Computed substitutions in a minibinder against a SEC7 domain

The most distinctive residue of this site is an aspartate on a target helix, an acid set among mostly greasy side chains. The target is the SEC7 domain-containing protein from Bilateria; SEC7 domains are best known for activating Arf-family GTPases. The binder is a minibinder of 75 residues. Nothing here was measured in the laboratory: structures and effects on binding alike are computed by a prediction model.

Target sequence: MSVNYEAVSQREELFKKGCDIFNQDPKKGLQFLIDNNLVHQEAEDVAQFFHSYQDVLDKTVIGDFLAENTKYHKEVMNVYFDQLDFNKMDFLAAFRKFLAGCHLPREATKIDRLMEKFAARYCECNSNLGIFASDDAAYVKKKRTKEDFIKMNRGINDGRDLPEEFLSKIYDEIENEEIKL
Starting design: MSYREFFREMMAQLIHSYQGLTVEEAVEQAGYDDPDSEEGTELILDTGFNILADVAGLDDETLQEFKEYKRERLQ

In silico complex, binder last:
């Protein structure tokens, strides 16, 4: 009838320890959890672990792990993101849902791999659209602002943003029709 | 569809959802008249990368490294 509370408490302590190790070194943390029979090594079980404990696990570490360029990590990534349903969802809302459980890592190749997975999953969920069509006639037209203009032109100057003061001046001259091309 | 075209369409979707602009409107507002030109495509990609960084919380260094990486890969 009674549950063995000592064994339950020890299991919970080992689980917390494994999560702490994961946040420092995901390979070691997962190995610790697997060795203690807290998580199984199969991609489905690891993906479920990430979904179930994303409030405790470091989301940047999760993103970095999922974007690793190995067969095993790609399998985990696919199982993890294939559980997200983007059916009839706005593209930006879907992208924010994609990022809710994992953050983009600081490595360009990993960011690219995650973005490719997002796009593939979005297309799969919305296969009847054909393309990333914004054929919804109800979208609201936004007036471009000076701040949006500056954002649109970031990164032009030798891999660094042009000075905002310069971009602001160009915006004002274009709006006043003072620049002749 | 080439990978460059696919990624350009991804960025176009970000622009539309974030700013409410079509690619034609975004390119026109930046002073270009042909969204299918190389200049138009580069604008769409760059604008989309900036939106991606804003939504995902990427710092400027990471964004610039990603832009440089994609510039090479999308050629």
């Amino acid at each position: 009838m009674s549950v063995n509370y000592e064994a339950v408490s020890q299991r919970e302590e080992l689980f917390k320890k494994g999560c702490d190790i994961f946040n420092q070194d995901p390979k070691k943390g997962l190995q610790f959890l697997i060795d203690n029979n807290l998580v199984h090594q199969e991609a489905e079980d690891v993906a479920q672990f990430f979904h179930s404990y994303q409030d405790v696990l470091d989301k940047t570490v999760i993103g970095d792990f999922l974007a690793e360029n190995t067969k095993y990590h790609k399998e985990v990534m696919n199982v993890y993101f294939d559980q997200l349903d983007f059916n009839k969802m706005d593209f930006l809302a879907a992208f924010r849902k994609f990022l809710a459980g994992c953050h983009l890592p600081r490595e360009a190749t990993k960011i690219d791999r995650l973005m490719e997975k997002f796009a593939a999953r979005y297309c799969e969920c919305n296969s009847n659209l054909g393309i990333f069509a914004s054929d919804d006639a109800a979208y609201v037209k936004k007036k471009r602002t000076k701040e949006d203009f500056i954002k649109m032109n970031r990164g032009i100057n030798d891999g660094r943003d042009l000075p905002e003061e310069f971009l602001s001046k160009i915006y004002d001259e274009i709006e006043n029709e003072e620049i002749k091309l | 569809m080439s990978y460059r075209e696919f990624f350009r369409e991804m960025m176009a979707q970000l622009i539309h959802s974030y700013q409410g602009l079509t690619v034609e409107e975004a390119v026109e507002q930046a002073g270009y008249d042909d969204p299918d030109s190389e200049e138009g495509t580069e604008l769409i990609l760059d604008t989309g990368f900036n939106i991606l960084a804003d939504v995902a919380g990427l710092d400027d260094e990471t964004l610039q490294e990603f832009k440089e990486y994609k510039r090479e890969r999308l050629q």

The aspartate is D112. Near it on the target lie the acid E116 and a hydrophobic surface that includes F91, L92, F95, I111, M115, A119 and F132. In the starting design, binder helix 1 lays Y3, F6, M10 and L14 along this surface, while S17 hydrogen-bonds to target D90. Helix 3 and the loop after it bring L52, V55, A56 and L58 to the greasy part. Helix 4 supplies F66 and Y69, along with K70 and R73, which form salt bridges with the acids. Each design below is compared with the baseline, meaning the best design so far.

1. Design 1 carries the substitution L52M, and it is predicted to bind more tightly than the starting design. L52 sits on binder helix 3 and packs on target M115. M52 still packs there and also meets F95 and I111, although E9 of the binder loses its packing on F132. A likely reason is that methionine's longer, flexible side chain reaches more of the hydrophobic surface. L52M becomes part of the baseline.

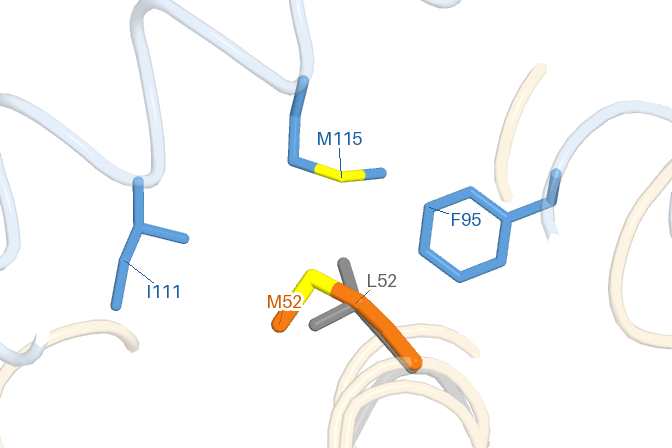
L52M in close-up, with the old side chain in gray, the new one in orange and target residues F95, I111 and M115 in blue. In every panel, a dashed line is a polar contact in that particular model; only those that persist from model to model count as bonds in the text.

2. In design 2 the substitution is Y3F, and predicted affinity decreases. Y3, near the start of binder helix 1, hydrogen-bonds to target E116 and packs against it. F3 has only slight contact with that acid. Phenylalanine keeps the ring but lacks the hydroxyl, so the lost hydrogen bond probably accounts for the drop. The baseline stays as it was.

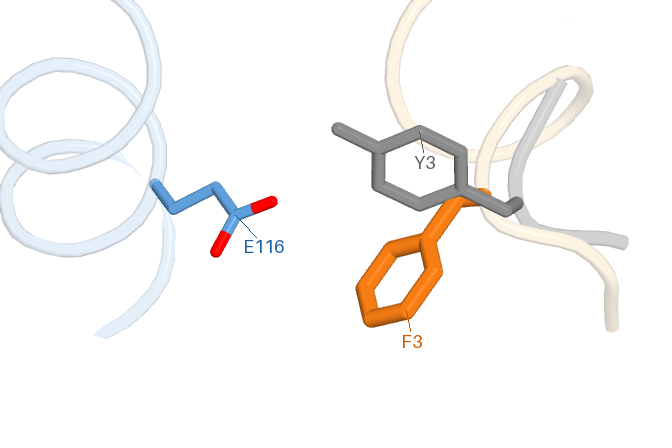
Y3F in close-up, with target residue E116.

3. Design 3 tests R73A on binder helix 4 and shows no real change in predicted binding. R73 forms salt bridges with target D112 and E116; A73 is left with faint contact to K143 and E147. Elsewhere, binder E9 gains packing on F132 and Q13 on I131. These gains may offset the lost charge pairing, and K70 is still present as a second basic residue near D112. The substitution is not carried forward.

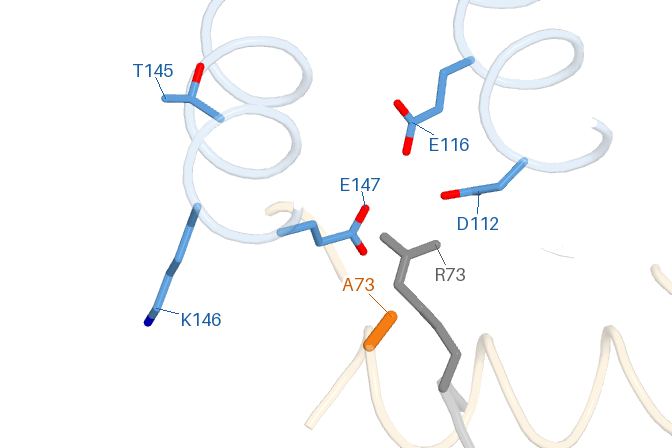
R73A in close-up, with target residues D112, E116, T145, K146 and E147.

4. The substitution S17D, on binder helix 1, leaves predicted affinity about level with the baseline. S17 hydrogen-bonds to target D90 and to the backbone of L92, and packs on L92. D17 hydrogen-bonds to the backbone of F91 and L92 and packs on D90 and L92, but its negative charge now lies close to that of D90. The likely reading is that repulsion between the two acids cancels what the added contacts offer. The baseline is kept.

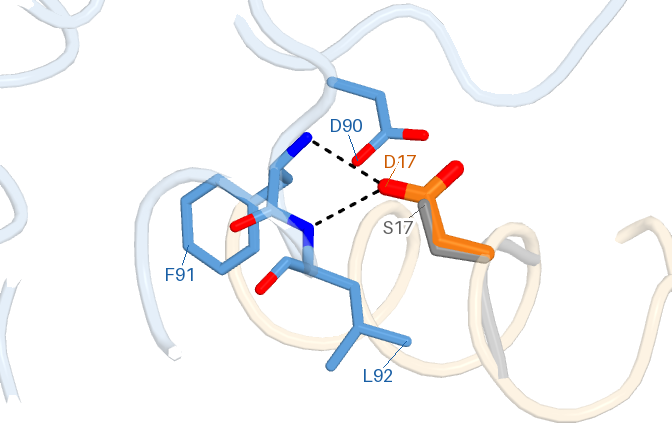
S17D in close-up, with target residues D90, F91 and L92.

5. Y69K is the substitution in design 5, a poorer predicted binder. Y69, on binder helix 4, packs on target A108, T109 and D112. K69 keeps only the packing on A108, even though binder F6 gains contact with C123 and E65 with A108. Lysine could in principle suit nearby D112, yet no salt bridge forms in the model, and the loss of the broad aromatic ring is the probable cost. The baseline does not change.

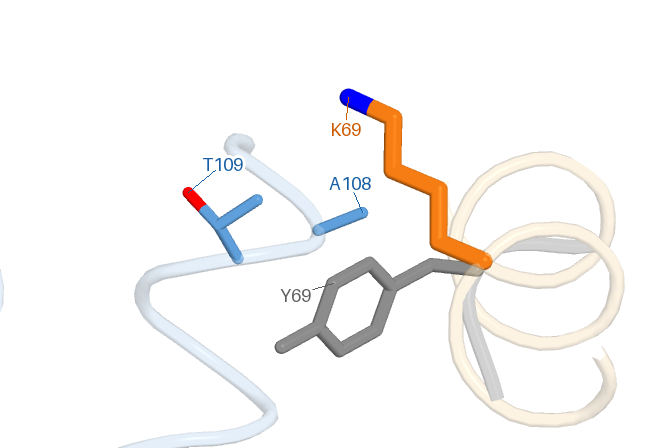
Y69K in close-up, with target residues A108 and T109.

6. Design 6 makes the substitution L58A, which is predicted to diminish binding by a large margin. L58 lies in the loop between binder helices 3 and 4 and packs on target L104 and I111. A58 holds no steady contact with the target, and the salt bridge from binder R73 to E116 is lost as well. Alanine is probably too small to fill the hydrophobic space that leucine occupies. The baseline remains in place.

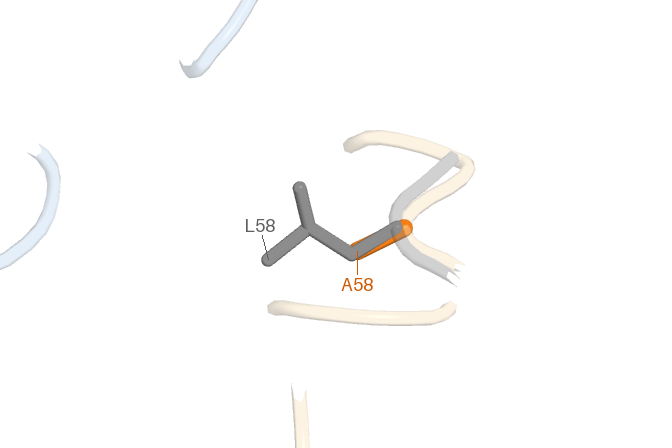
L58A in close-up, with no target residue close enough to be drawn.

7. With the substitution S2I, near the binder's N-terminus, the design is predicted to bind more weakly. S2 has no steady contact with the target, and I2 does little more than graze E177 and I179. The contacts do not explain the size of this loss. The baseline carries on unaltered.

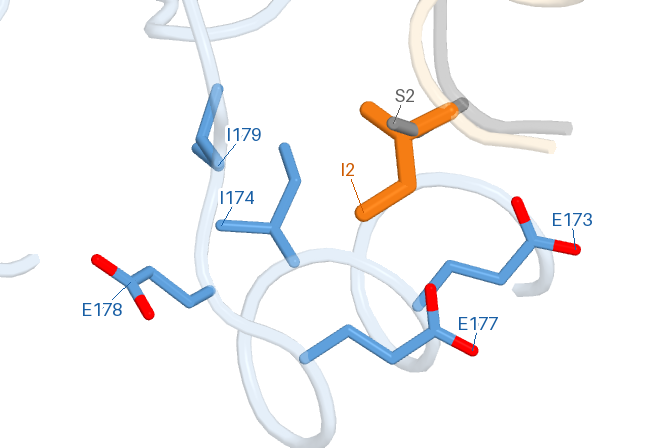
S2I in close-up, with target residues E173, I174, E177, E178 and I179.

8. Q13Y, on binder helix 1, lowers predicted affinity. Q13 packs on target F91, and so does Y13, so the larger aromatic side chain wins no new steady partner. Meanwhile binder Y3 loses its packing on E116. One possible reason is that the added bulk disturbs the fit of the helix without adding useful contact. The substitution is dropped.

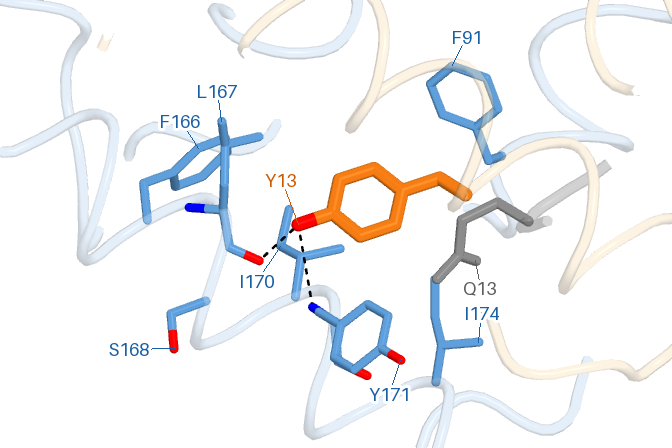
Q13Y in close-up, with target residues F91, F166, L167, S168, I170, Y171 and I174.

9. In design 9, A56M is the substitution, and the model expects much weaker binding. A56, on binder helix 3, packs on target L104. M56 touches more of the target, adding F95 and L99, but binder V55 loses its packing on L92 and L58 loses its packing on L104. The long side chain is probably too large for this position and displaces its neighbors. The baseline keeps A56.

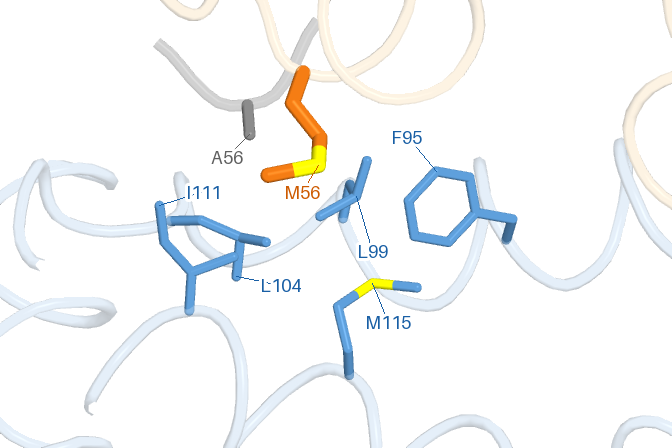
A56M in close-up, with target residues F95, L99, L104, I111 and M115.

10. Design 10 returns to binder helix 4 with R73I, and its predicted binding is about equal to the baseline's. The salt bridges from R73 to target D112 and E116 disappear, and I73 has no steady contact in their place. Binder M1 gains packing on F132. Like R73A, this result suggests that the charge at position 73 is dispensable in the model while K70 remains. R73 stays in the baseline.

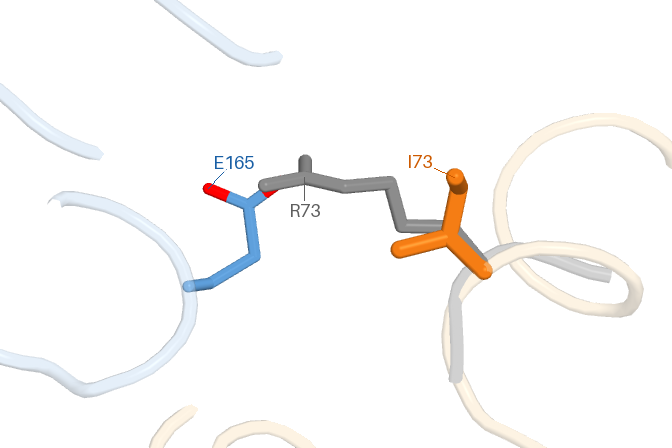
R73I in close-up, with target residue E165.

11. The substitution Y69Q makes a poorer predicted binder. Q69 retains the packing of Y69 on target A108 and T109 and adds a hydrogen bond to the backbone of T109, but it gives up the packing on D112. As with Y69K, a flexible polar chain replaces an aromatic ring, and the new hydrogen bond does not seem to make up for it. Y69 is retained.

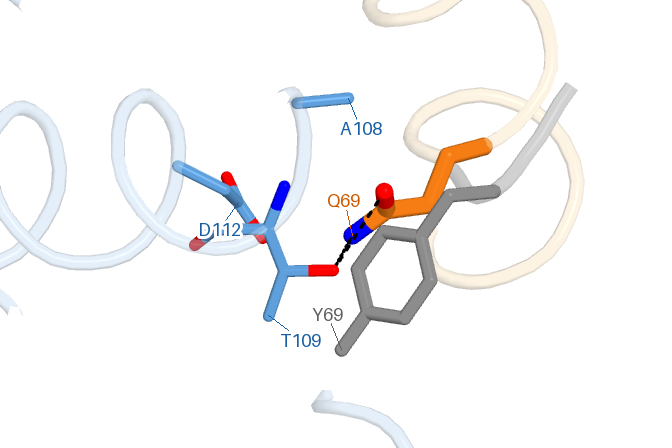
Y69Q in close-up, with target residues A108, T109 and D112.

12. Design 12 places a ring in the loop through L58F, and predicted affinity falls. F58 packs on the same target residues as L58, L104 and I111, and binder F6 gains contact with C123. The salt bridge from R73 to E116 is lost, but the neutral results at position 73 make that an unlikely cause by itself. The wider ring may simply fit this space less well than leucine. The baseline holds.

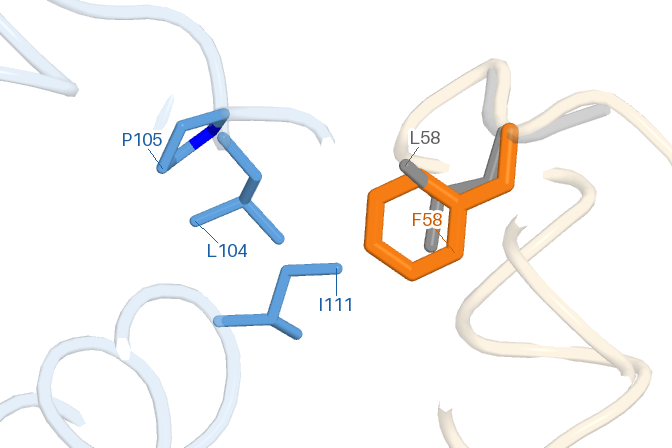
L58F in close-up, with target residues L104, P105 and I111.

13. F6W, on binder helix 1, is predicted to boost binding. In the baseline F6 packs on target A119. W6 keeps that contact and extends to A120 and C123, and binder M10 also gains packing on C123. The larger aromatic surface of tryptophan probably covers more of this patch of small residues. The baseline now carries both L52M and F6W.

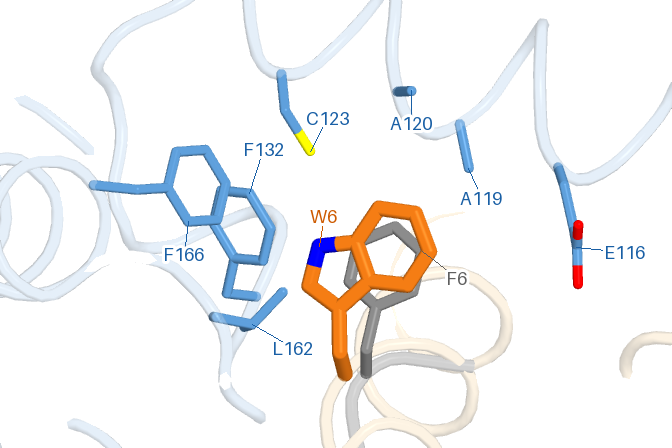
F6W in close-up, with target residues E116, A119, A120, C123, F132, L162 and F166.

14. Design 14 applies F7W next door, and predicted affinity is essentially unchanged. F7 makes only light contact with target M115 and E116, whereas W7 packs on both. The extra contact brings no predicted benefit, and the contacts do not show why. F7 stays.

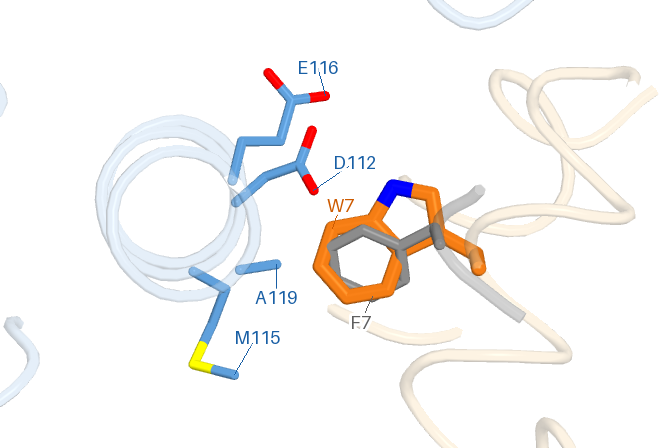
F7W in close-up, with target residues D112, M115, E116 and A119.

15. K70M, on binder helix 4, gives a design on a par with the baseline. K70 packs on target D112 and forms salt bridges with D112 and E116; M70 keeps only the packing. Binder Y3 shifts its hydrogen bond from E116 to D112 and packs there, while W6 gains E116 but loses C123, as does M10. The new contacts at D112 may compensate for the missing charge. K70 is kept.

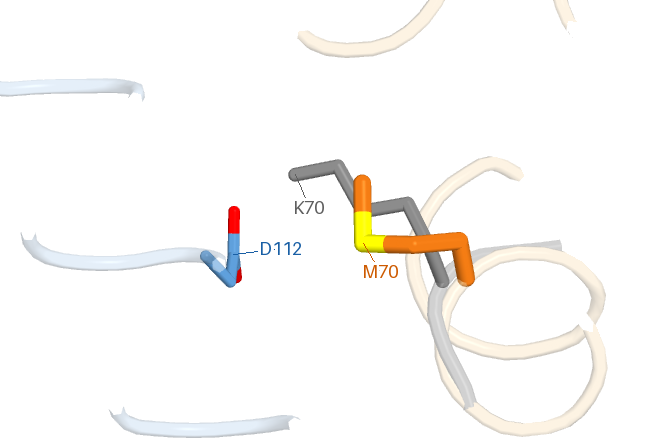
K70M in close-up, with target residue D112.

The overall best is design 13, which differs from the starting design by L52M and F6W and is predicted to bind more tightly than it.

Final design: MSYREWFREMMAQLIHSYQGLTVEEAVEQAGYDDPDSEEGTELILDTGFNIMADVAGLDDETLQEFKEYKRERLQ

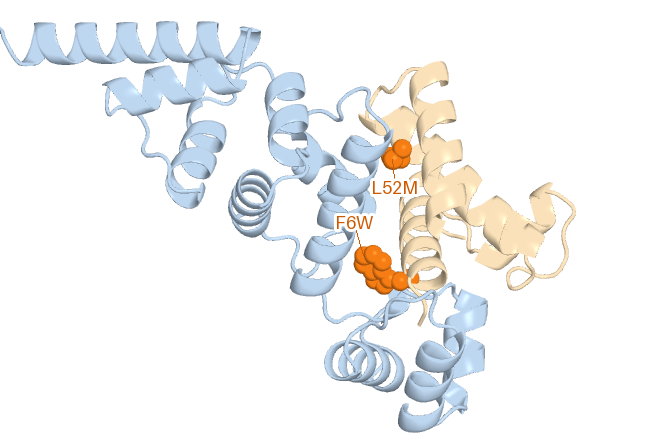
The whole final complex, with the target in pale blue, the binder in pale orange and the side chains that differ from the starting design, W6 and M52, as orange spheres.

What this target wants from a binder, as far as the predictions go, is a close hydrophobic fit with a few well-placed polar groups. On helix 1, they favor a large aromatic at position 6, with tryptophan ahead of phenylalanine over A119, A120 and C123, and a tyrosine at position 3, whose hydroxyl serves E116. On helix 3, they favor a long, flexible methionine at 52 against F95, I111 and M115, but a small alanine at 56 beside L104. In the loop, leucine at 58 is preferred to both a smaller and a wider side chain. On helix 4, tyrosine at 69 is preferred to lysine or glutamine.

The basic residues facing D112 and E116 look less critical: R73 and K70 can each be replaced singly with little predicted effect, though losing both together is untested. Serine and aspartate serve about equally at 17, and phenylalanine and tryptophan at 7. The predictions advise against isoleucine at 2 and tyrosine at 13, for reasons less clear from the contacts. V55, D59 and F66 also touch the target, but no substitution tests them. More contact alone is a poor guide, as A56M shows; the side chain must also leave its neighbors in place.